Nanobody variants against bacterial ribonuclease VapC

The target is the bacterial ribonuclease VapC: MRYLLDTNIFIAGMKGVEQIRNKLETTPLSELILSPVVLGELGHGVEKSLHREKNAARLARMVDGLQLVALDAGTSRHYGIIRATLERQGMPIGANDYWIAAQAVALRAVLVTDNLREFSRVPGLMVENWLA

The starting nanobody, numbered sequentially along its chain, is: EVQLVESGGGVVQPGGSLRLSCAASGFTISDADLYWYRQAAGIERELIASISPEGDTRYVDSVKGRFTISRDNSENTMYLQMNSLRAEDTGLYYCAALYLDWSRGEYILYWGQGTLVTVSS

Predicted complex (target, then binder):
Amino acid sequence: MRYLLDTNIFIAGMKGVEQIRNKLETTPLSELILSPVVLGELGHGVEKSLHREKNAARLARMVDGLQLVALDAGTSRHYGIIRATLERQGMPIGANDYWIAAQAVALRAVLVTDNLREFSRVPGLMVENWLA
Amino acid sequence: EVQLVESGGGVVQPGGSLRLSCAASGFTISDADLYWYRQAAGIERELIASISPEGDTRYVDSVKGRFTISRDNSENTMYLQMNSLRAEDTGLYYCAALYLDWSRGEYILYWGQGTLVTVSS
């Protein structure tokens, strides 16, 4: 089972939240997927921070050894389906969240997130909340 | 018009079995991705099982080995066989279908109305 970790899960891990640390320690690195969208959100946080160099080093250590998986044409197809479906239902989500969800569906990965309201109706998306 | 109608829900004791059916009308399921979702009280609904047009199945870990999704394209019906039921399996079970609507040239997600499963001792 492969897991795609949402940005907030990485942030909780960097803050040392015990539930996240325990899950990461018991999950093989080969099962953990880093999205370039999530990495971009984390990088945005680094560039906004007062301690850019320190936080860049911290981010680099956090993601070291994770599989960074590029977005591909299959992911783009799922993006279109997901966005159109949720818009028709009046339940839009964030612009980056469409890509994160689409990538998880395309990879057949479980999305790890605490934003269950946003992701619960995405067609084909399996979700876990490691902060529950 | 397009409808998905679930049936087969009910009250069952722990360790028991139920078979849910989802009958489709207004479209053929053969080209659709088909899903079962579960919603416990006070919780967002969650995808628990899926089956592709090619017959590929996926399950969340909490039901893997206990639940089996299947499709019968000739009857235009999807099923969920639920074995070894537990109290935490209690909830509303929804079928859903994602298919390409040729008249609109776009994918459309259809939902059933849900069938209640109660697992109680």

All structures and binding outcomes here are computed predictions, with no experiment behind them.

1. Problem: The starting nanobody is the first baseline. What happens with isoleucine in place of its Arg58 in CDR2 and tyrosine in place of its Leu98 in CDR3? Solution: The variant is predicted to bind much more weakly. In the baseline, Arg58 hydrogen-bonds to the backbone of target Arg108 and rests against that residue and Met126, while Leu98 meets target Ile81 and Pro123. The variant has no reliable modelled pose, and neither change can be singled out.

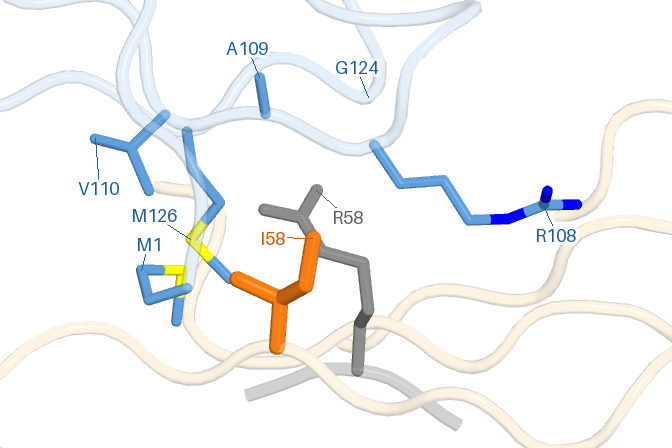
Isoleucine (orange) in place of binder Arg58 (gray), with target residues including Arg108 and Met126 in blue. Dashes in these pictures mark polar contacts in a single prediction; the discussion ignores those that don't recur across predictions.

2. Problem: How does the binder fare with methionine in place of Arg58 and aspartate in place of Ile108 in CDR3? Solution: This pair is computed to be strongly unfavorable. Methionine lacks the hydrogen-bond donors of arginine, and aspartate puts a charge where binder Ile108 only grazes target Arg88. With no trustworthy pose, the share of each is unknown.

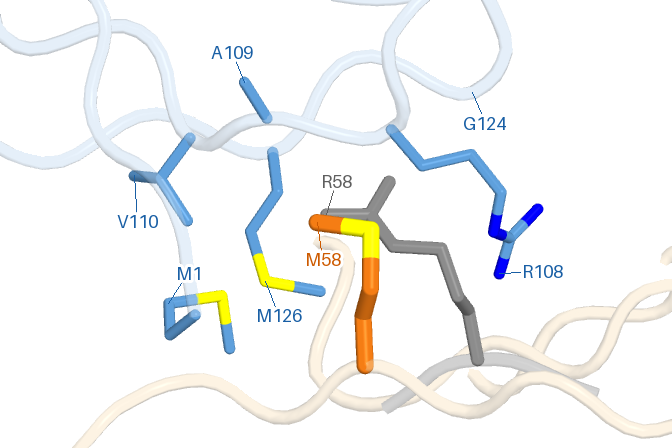
Methionine in place of binder Arg58, near target Met1, Arg108 and Met126.

3. Problem: What about lysine in place of binder Arg58, together with aspartate in place of Glu106 in CDR3? Solution: Much weaker binding is predicted, and the binder cannot be placed with confidence. Baseline Glu106 forms a salt bridge with target Arg88. Both changes preserve charge but shorten the side chain, which suggests that reach or hydrogen-bonding geometry matters at one or both positions.

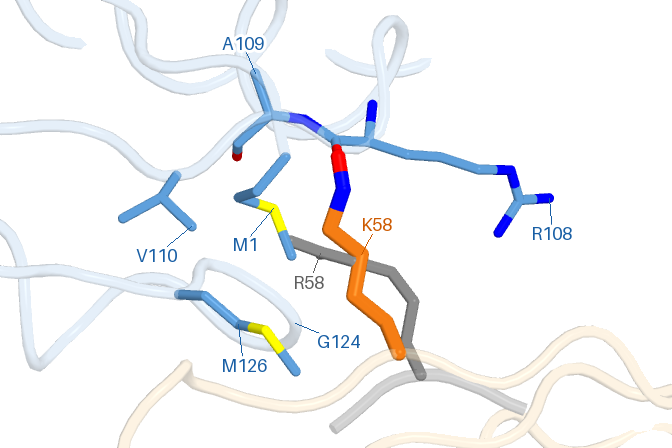
Lysine in place of binder Arg58, near target Met1, Arg108 and Met126.

4. Problem: What is the effect of tyrosine in place of Leu109 in the binder's CDR3? Solution: The change is computed to be highly unfavorable. Leu109 lies against target Thr85 and Pro123, whose nonpolar ring suits leucine. A larger aromatic side chain may not fit here, though there is no dependable pose to confirm it.

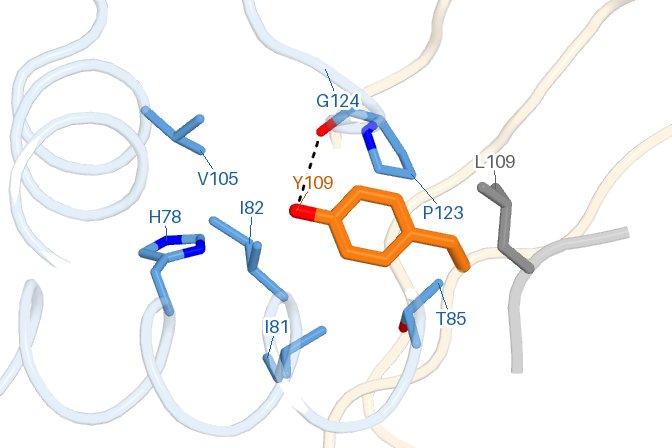
Tyrosine in place of binder Leu109, with target Ile81, Thr85 and Pro123.

5. Problem: How does the binder respond to aspartate in place of Ser52 in CDR2 and valine in place of Leu100 in CDR3? Solution: It is predicted to bind more tightly, and both changes enter the baseline. Neither old residue has a steady contact, whereas Asp52 forms a salt bridge with target Arg108 and Val100 brushes target Ile81. The binder also shifts: its Tyr37 gains a hydrogen bond to the backbone of target Gly124, and its Leu98 leaves target Ile81. The new charge pair plausibly helps, but its effect cannot be separated from that of the valine.

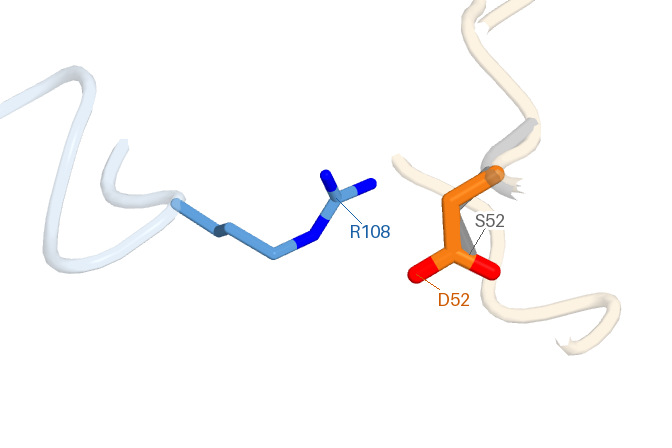
Aspartate in place of binder Ser52 beside target Arg108, with the old binder laid onto the new pose.

6. Problem: On this baseline, what does isoleucine in place of binder Arg58 do alone? Solution: The variant is predicted to bind far more weakly and has no credible pose. Arg58 here touches target Met1, Arg108 and Met126, despite the like charge of Arg108. Its backbone hydrogen bond is absent from this baseline, so the likelier explanation is shape: isoleucine, branched near the main chain, may fit poorly among these residues.

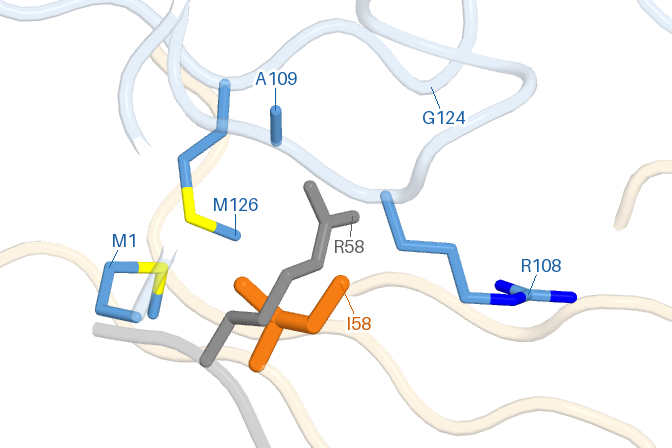
Isoleucine in place of binder Arg58, among target Met1, Arg108 and Met126.

7. Problem: What follows from threonine in place of Tyr107 in the binder's CDR3? Solution: This is computed to be unfavorable. Tyr107 hydrogen-bonds to target His78 and covers Ile81, Ile82 and Pro123, while threonine keeps only Ile81. It is probably too short to span the patch. Elsewhere, the salt bridge between binder Asp52 and target Arg108 also disappears.

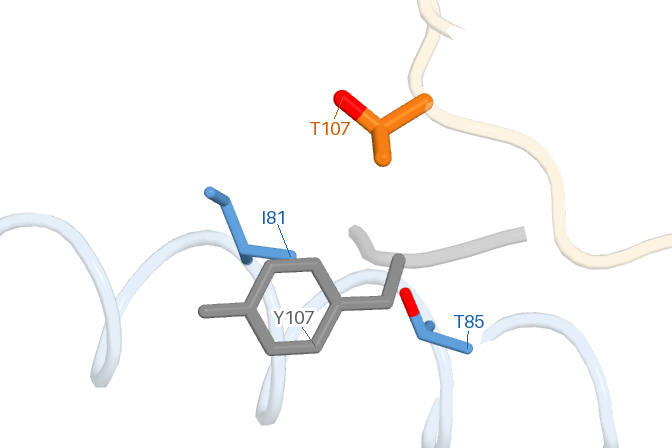
Threonine in place of binder Tyr107 near target Ile81 and Thr85, with the old binder laid onto the new pose.

8. Problem: How does tyrosine in place of binder Asp52 compare? Solution: The variant is predicted to bind much more tightly and becomes the baseline. Tyr52 gives up the salt bridge but still lies against target Arg108, which now pairs with binder Glu54 and no longer presses against binder Arg58. An aromatic ring can offer a broad face to arginine's flat charged group, so the gain may come from having both a ring and an acidic partner there.

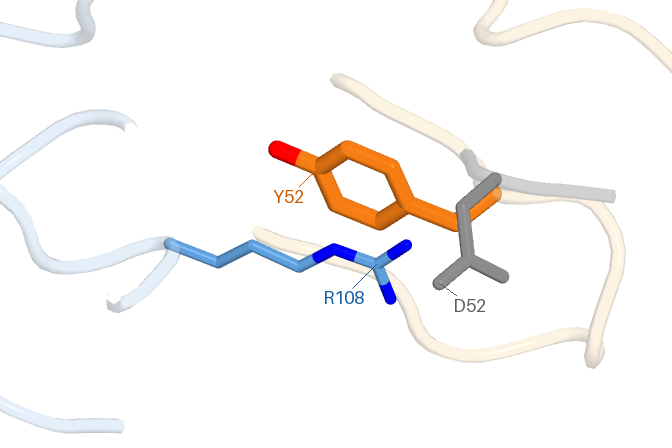
Tyrosine in place of binder Asp52, beside target Arg108.

9. Problem: What happens with asparagine in place of binder Tyr52 and aspartate in place of Trp102 in CDR3? Solution: Together they are computed to be unfavorable. Tyr52 contacts target Arg108, and Trp102 rests on target Arg77 and Ile81, but neither replacement holds a steady contact. The pose moves, and binder Glu54 loses its salt bridge. Removing either aromatic surface could account for the result.

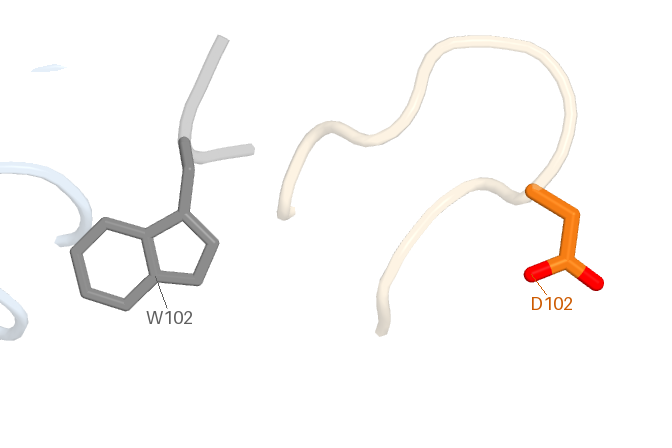
Aspartate in place of binder Trp102, with the old binder laid onto the new pose and no target residue close enough to draw.

10. Problem: What does tryptophan in place of binder Leu109 do? Solution: Binding is predicted to be far weaker. Tryptophan keeps the contact with target Pro123 and adds Gly124, while binder Glu106 loses its salt bridge to target Arg88. These contacts do not readily explain so large a drop, but the similar outcome with tyrosine suggests that bulky rings fit this position badly.

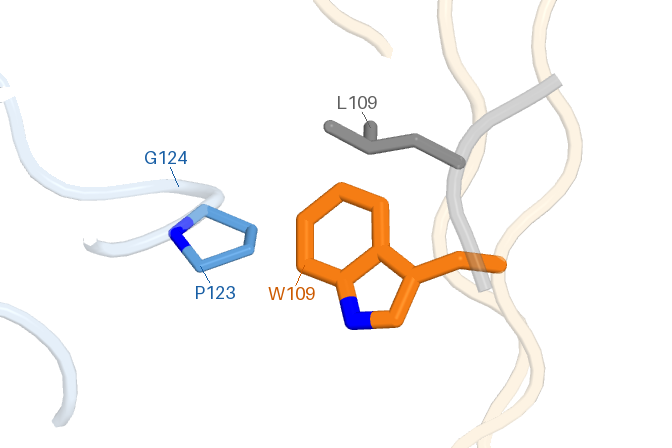
Tryptophan in place of binder Leu109, with target Pro123 and Gly124.

11. Problem: How does the binder fare with threonine in place of Tyr52? Solution: The change is computed to be strongly unfavorable. Threonine still touches target Arg108, and binder Asp33 even gains a salt bridge to that residue. The contacts alone therefore leave the loss unexplained, although a small branched side chain presumably covers less of the arginine than a ring does.

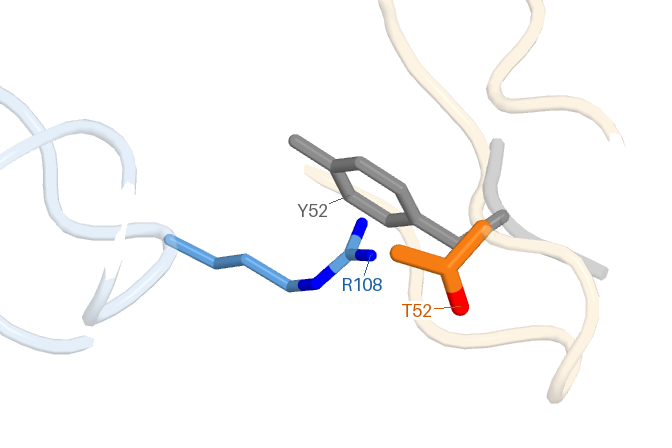
Threonine in place of binder Tyr52, beside target Arg108.

12. Problem: What about arginine in place of Tyr35 in the binder's CDR1, with phenylalanine in place of Tyr59 in CDR2? Solution: This variant is predicted to bind more weakly. Tyr35 sits against target Gly124, whereas Arg35 hydrogen-bonds to that residue's backbone and reaches target Met126. Position 59 goes from glancing contacts to a backbone-to-backbone hydrogen bond with target Met1. However, the pose shifts, and binder Tyr37 and Leu47 both lose their hold on target Gly124. These losses may outweigh the gains, and either change could be responsible.

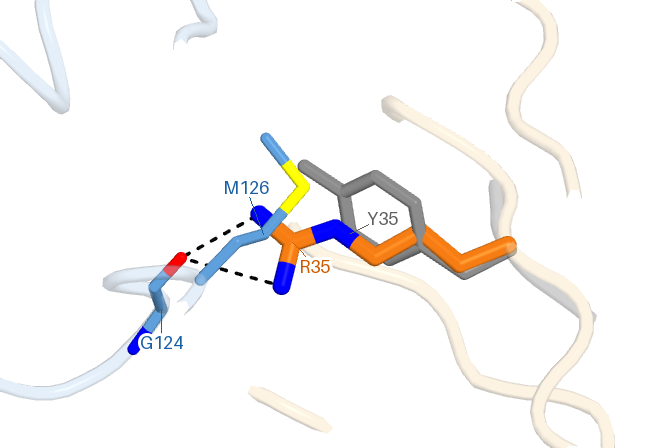
Arginine in place of binder Tyr35 near target Gly124 and Met126, with the old binder laid onto the new pose.

13. Problem: What is the effect of tyrosine in place of Ala32 in the binder's CDR1? Solution: It is computed to be favorable, and Tyr32 joins the baseline. Neither residue makes a lasting contact with the target, and the salt bridge from binder Glu106 to target Arg88 is lost. The contacts do not explain the gain.

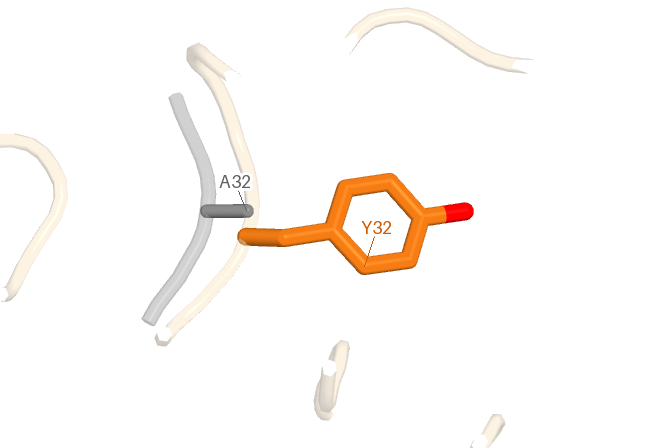
Tyrosine in place of binder Ala32, with no target residue close enough to draw.

14. Problem: How does asparagine in place of binder Arg58 compare? Solution: Predicted binding is essentially unchanged, and the baseline keeps arginine. Both residues contact target Met1 and Met126 and hydrogen-bond to the backbone of target Arg108. This suggests that a positive charge is dispensable here when those interactions remain.

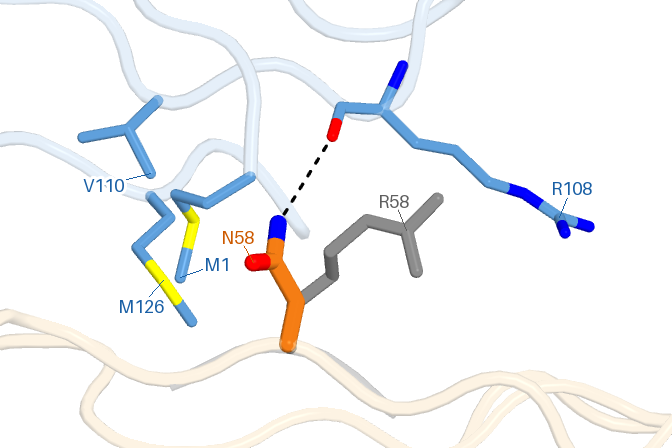
Asparagine in place of binder Arg58, among target Met1, Arg108 and Met126.

15. Problem: What follows from arginine in place of binder Tyr107? Solution: The variant is predicted to bind much more weakly. In a shifted pose, arginine still reaches target Ile81 and Pro123 but loses Ile82 and the hydrogen bond to His78. Threonine loses these too, so the site appears to prefer tyrosine's ring and hydroxyl. A charge on this largely nonpolar patch may add to the cost.

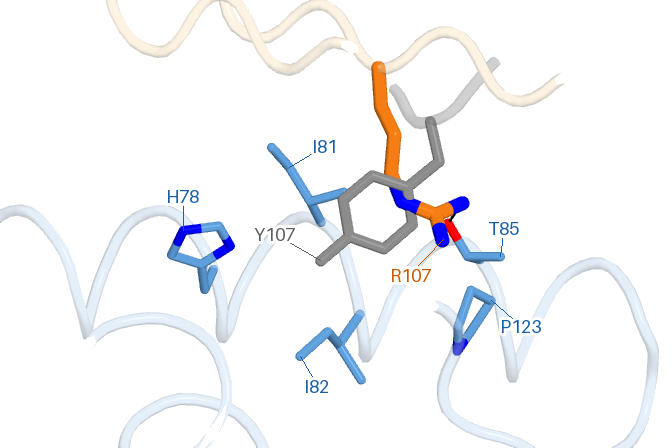
Arginine in place of binder Tyr107, with target His78, Ile81, Ile82 and Pro123.

16. Problem: What happens with phenylalanine in place of binder Arg58? Solution: The change is computed to be unfavorable. The ring touches target Met1 and Arg108 but gives up Met126 and the hydrogen bond to the Arg108 backbone. Arginine and asparagine both make those interactions on this baseline, so their loss is a likely cause.

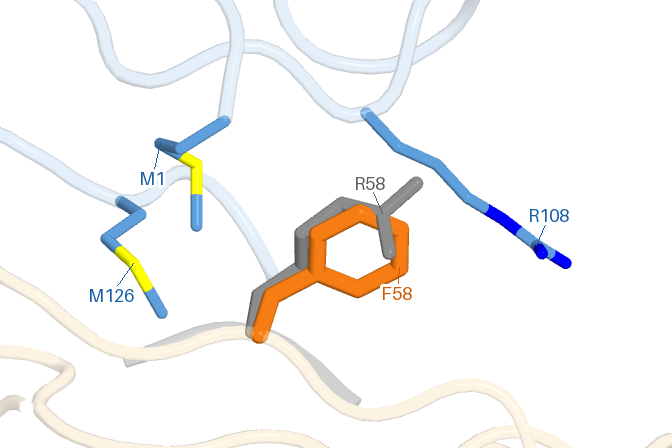
Phenylalanine in place of binder Arg58, among target Met1, Arg108 and Met126.

The best design overall is variant 13, which is predicted to bind much more tightly than the starting nanobody. It carries tyrosine in place of Ala32, tyrosine in place of Ser52 and valine in place of Leu100: EVQLVESGGGVVQPGGSLRLSCAASGFTISDYDLYWYRQAAGIERELIASIYPEGDTRYVDSVKGRFTISRDNSENTMYLQMNSLRAEDTGLYYCAALYVDWSRGEYILYWGQGTLVTVSS

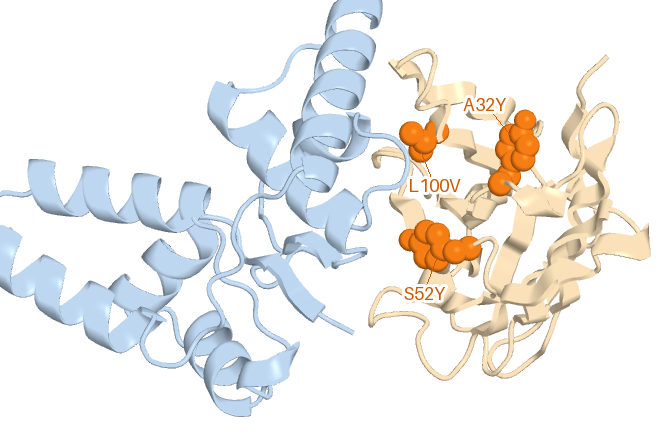
The whole final complex, with the target pale blue, the binder pale orange and the changed side chains Tyr32, Tyr52 and Val100 as orange spheres.

What does VapC want from a binder? Around target Arg108, the predictions favor tyrosine at binder position 52, with Glu54 and Asp56 supplying salt bridges in the final model. At position 58 they favor arginine or asparagine, which can hydrogen-bond to the target backbone while touching target Met1 and Met126. Against the target helix bearing His78, Ile81 and Ile82, they favor binder Tyr107, accompanied by Trp102, whose individual contribution is untested. Beside target Pro123, they favor leucine at position 109.

The modelled interface also holds the target loop from Pro123 to Glu128 through binder Tyr35, Leu98 and the framework residues Tyr37, Leu47, Val60 and Asp61. Binder Tyr32 is favored without any steady contact. The predictions argue against bulky aromatics at 109, isoleucine or phenylalanine at 58, threonine or arginine at 107, and trading the ring at 52 for a small side chain, even one that offers a salt bridge.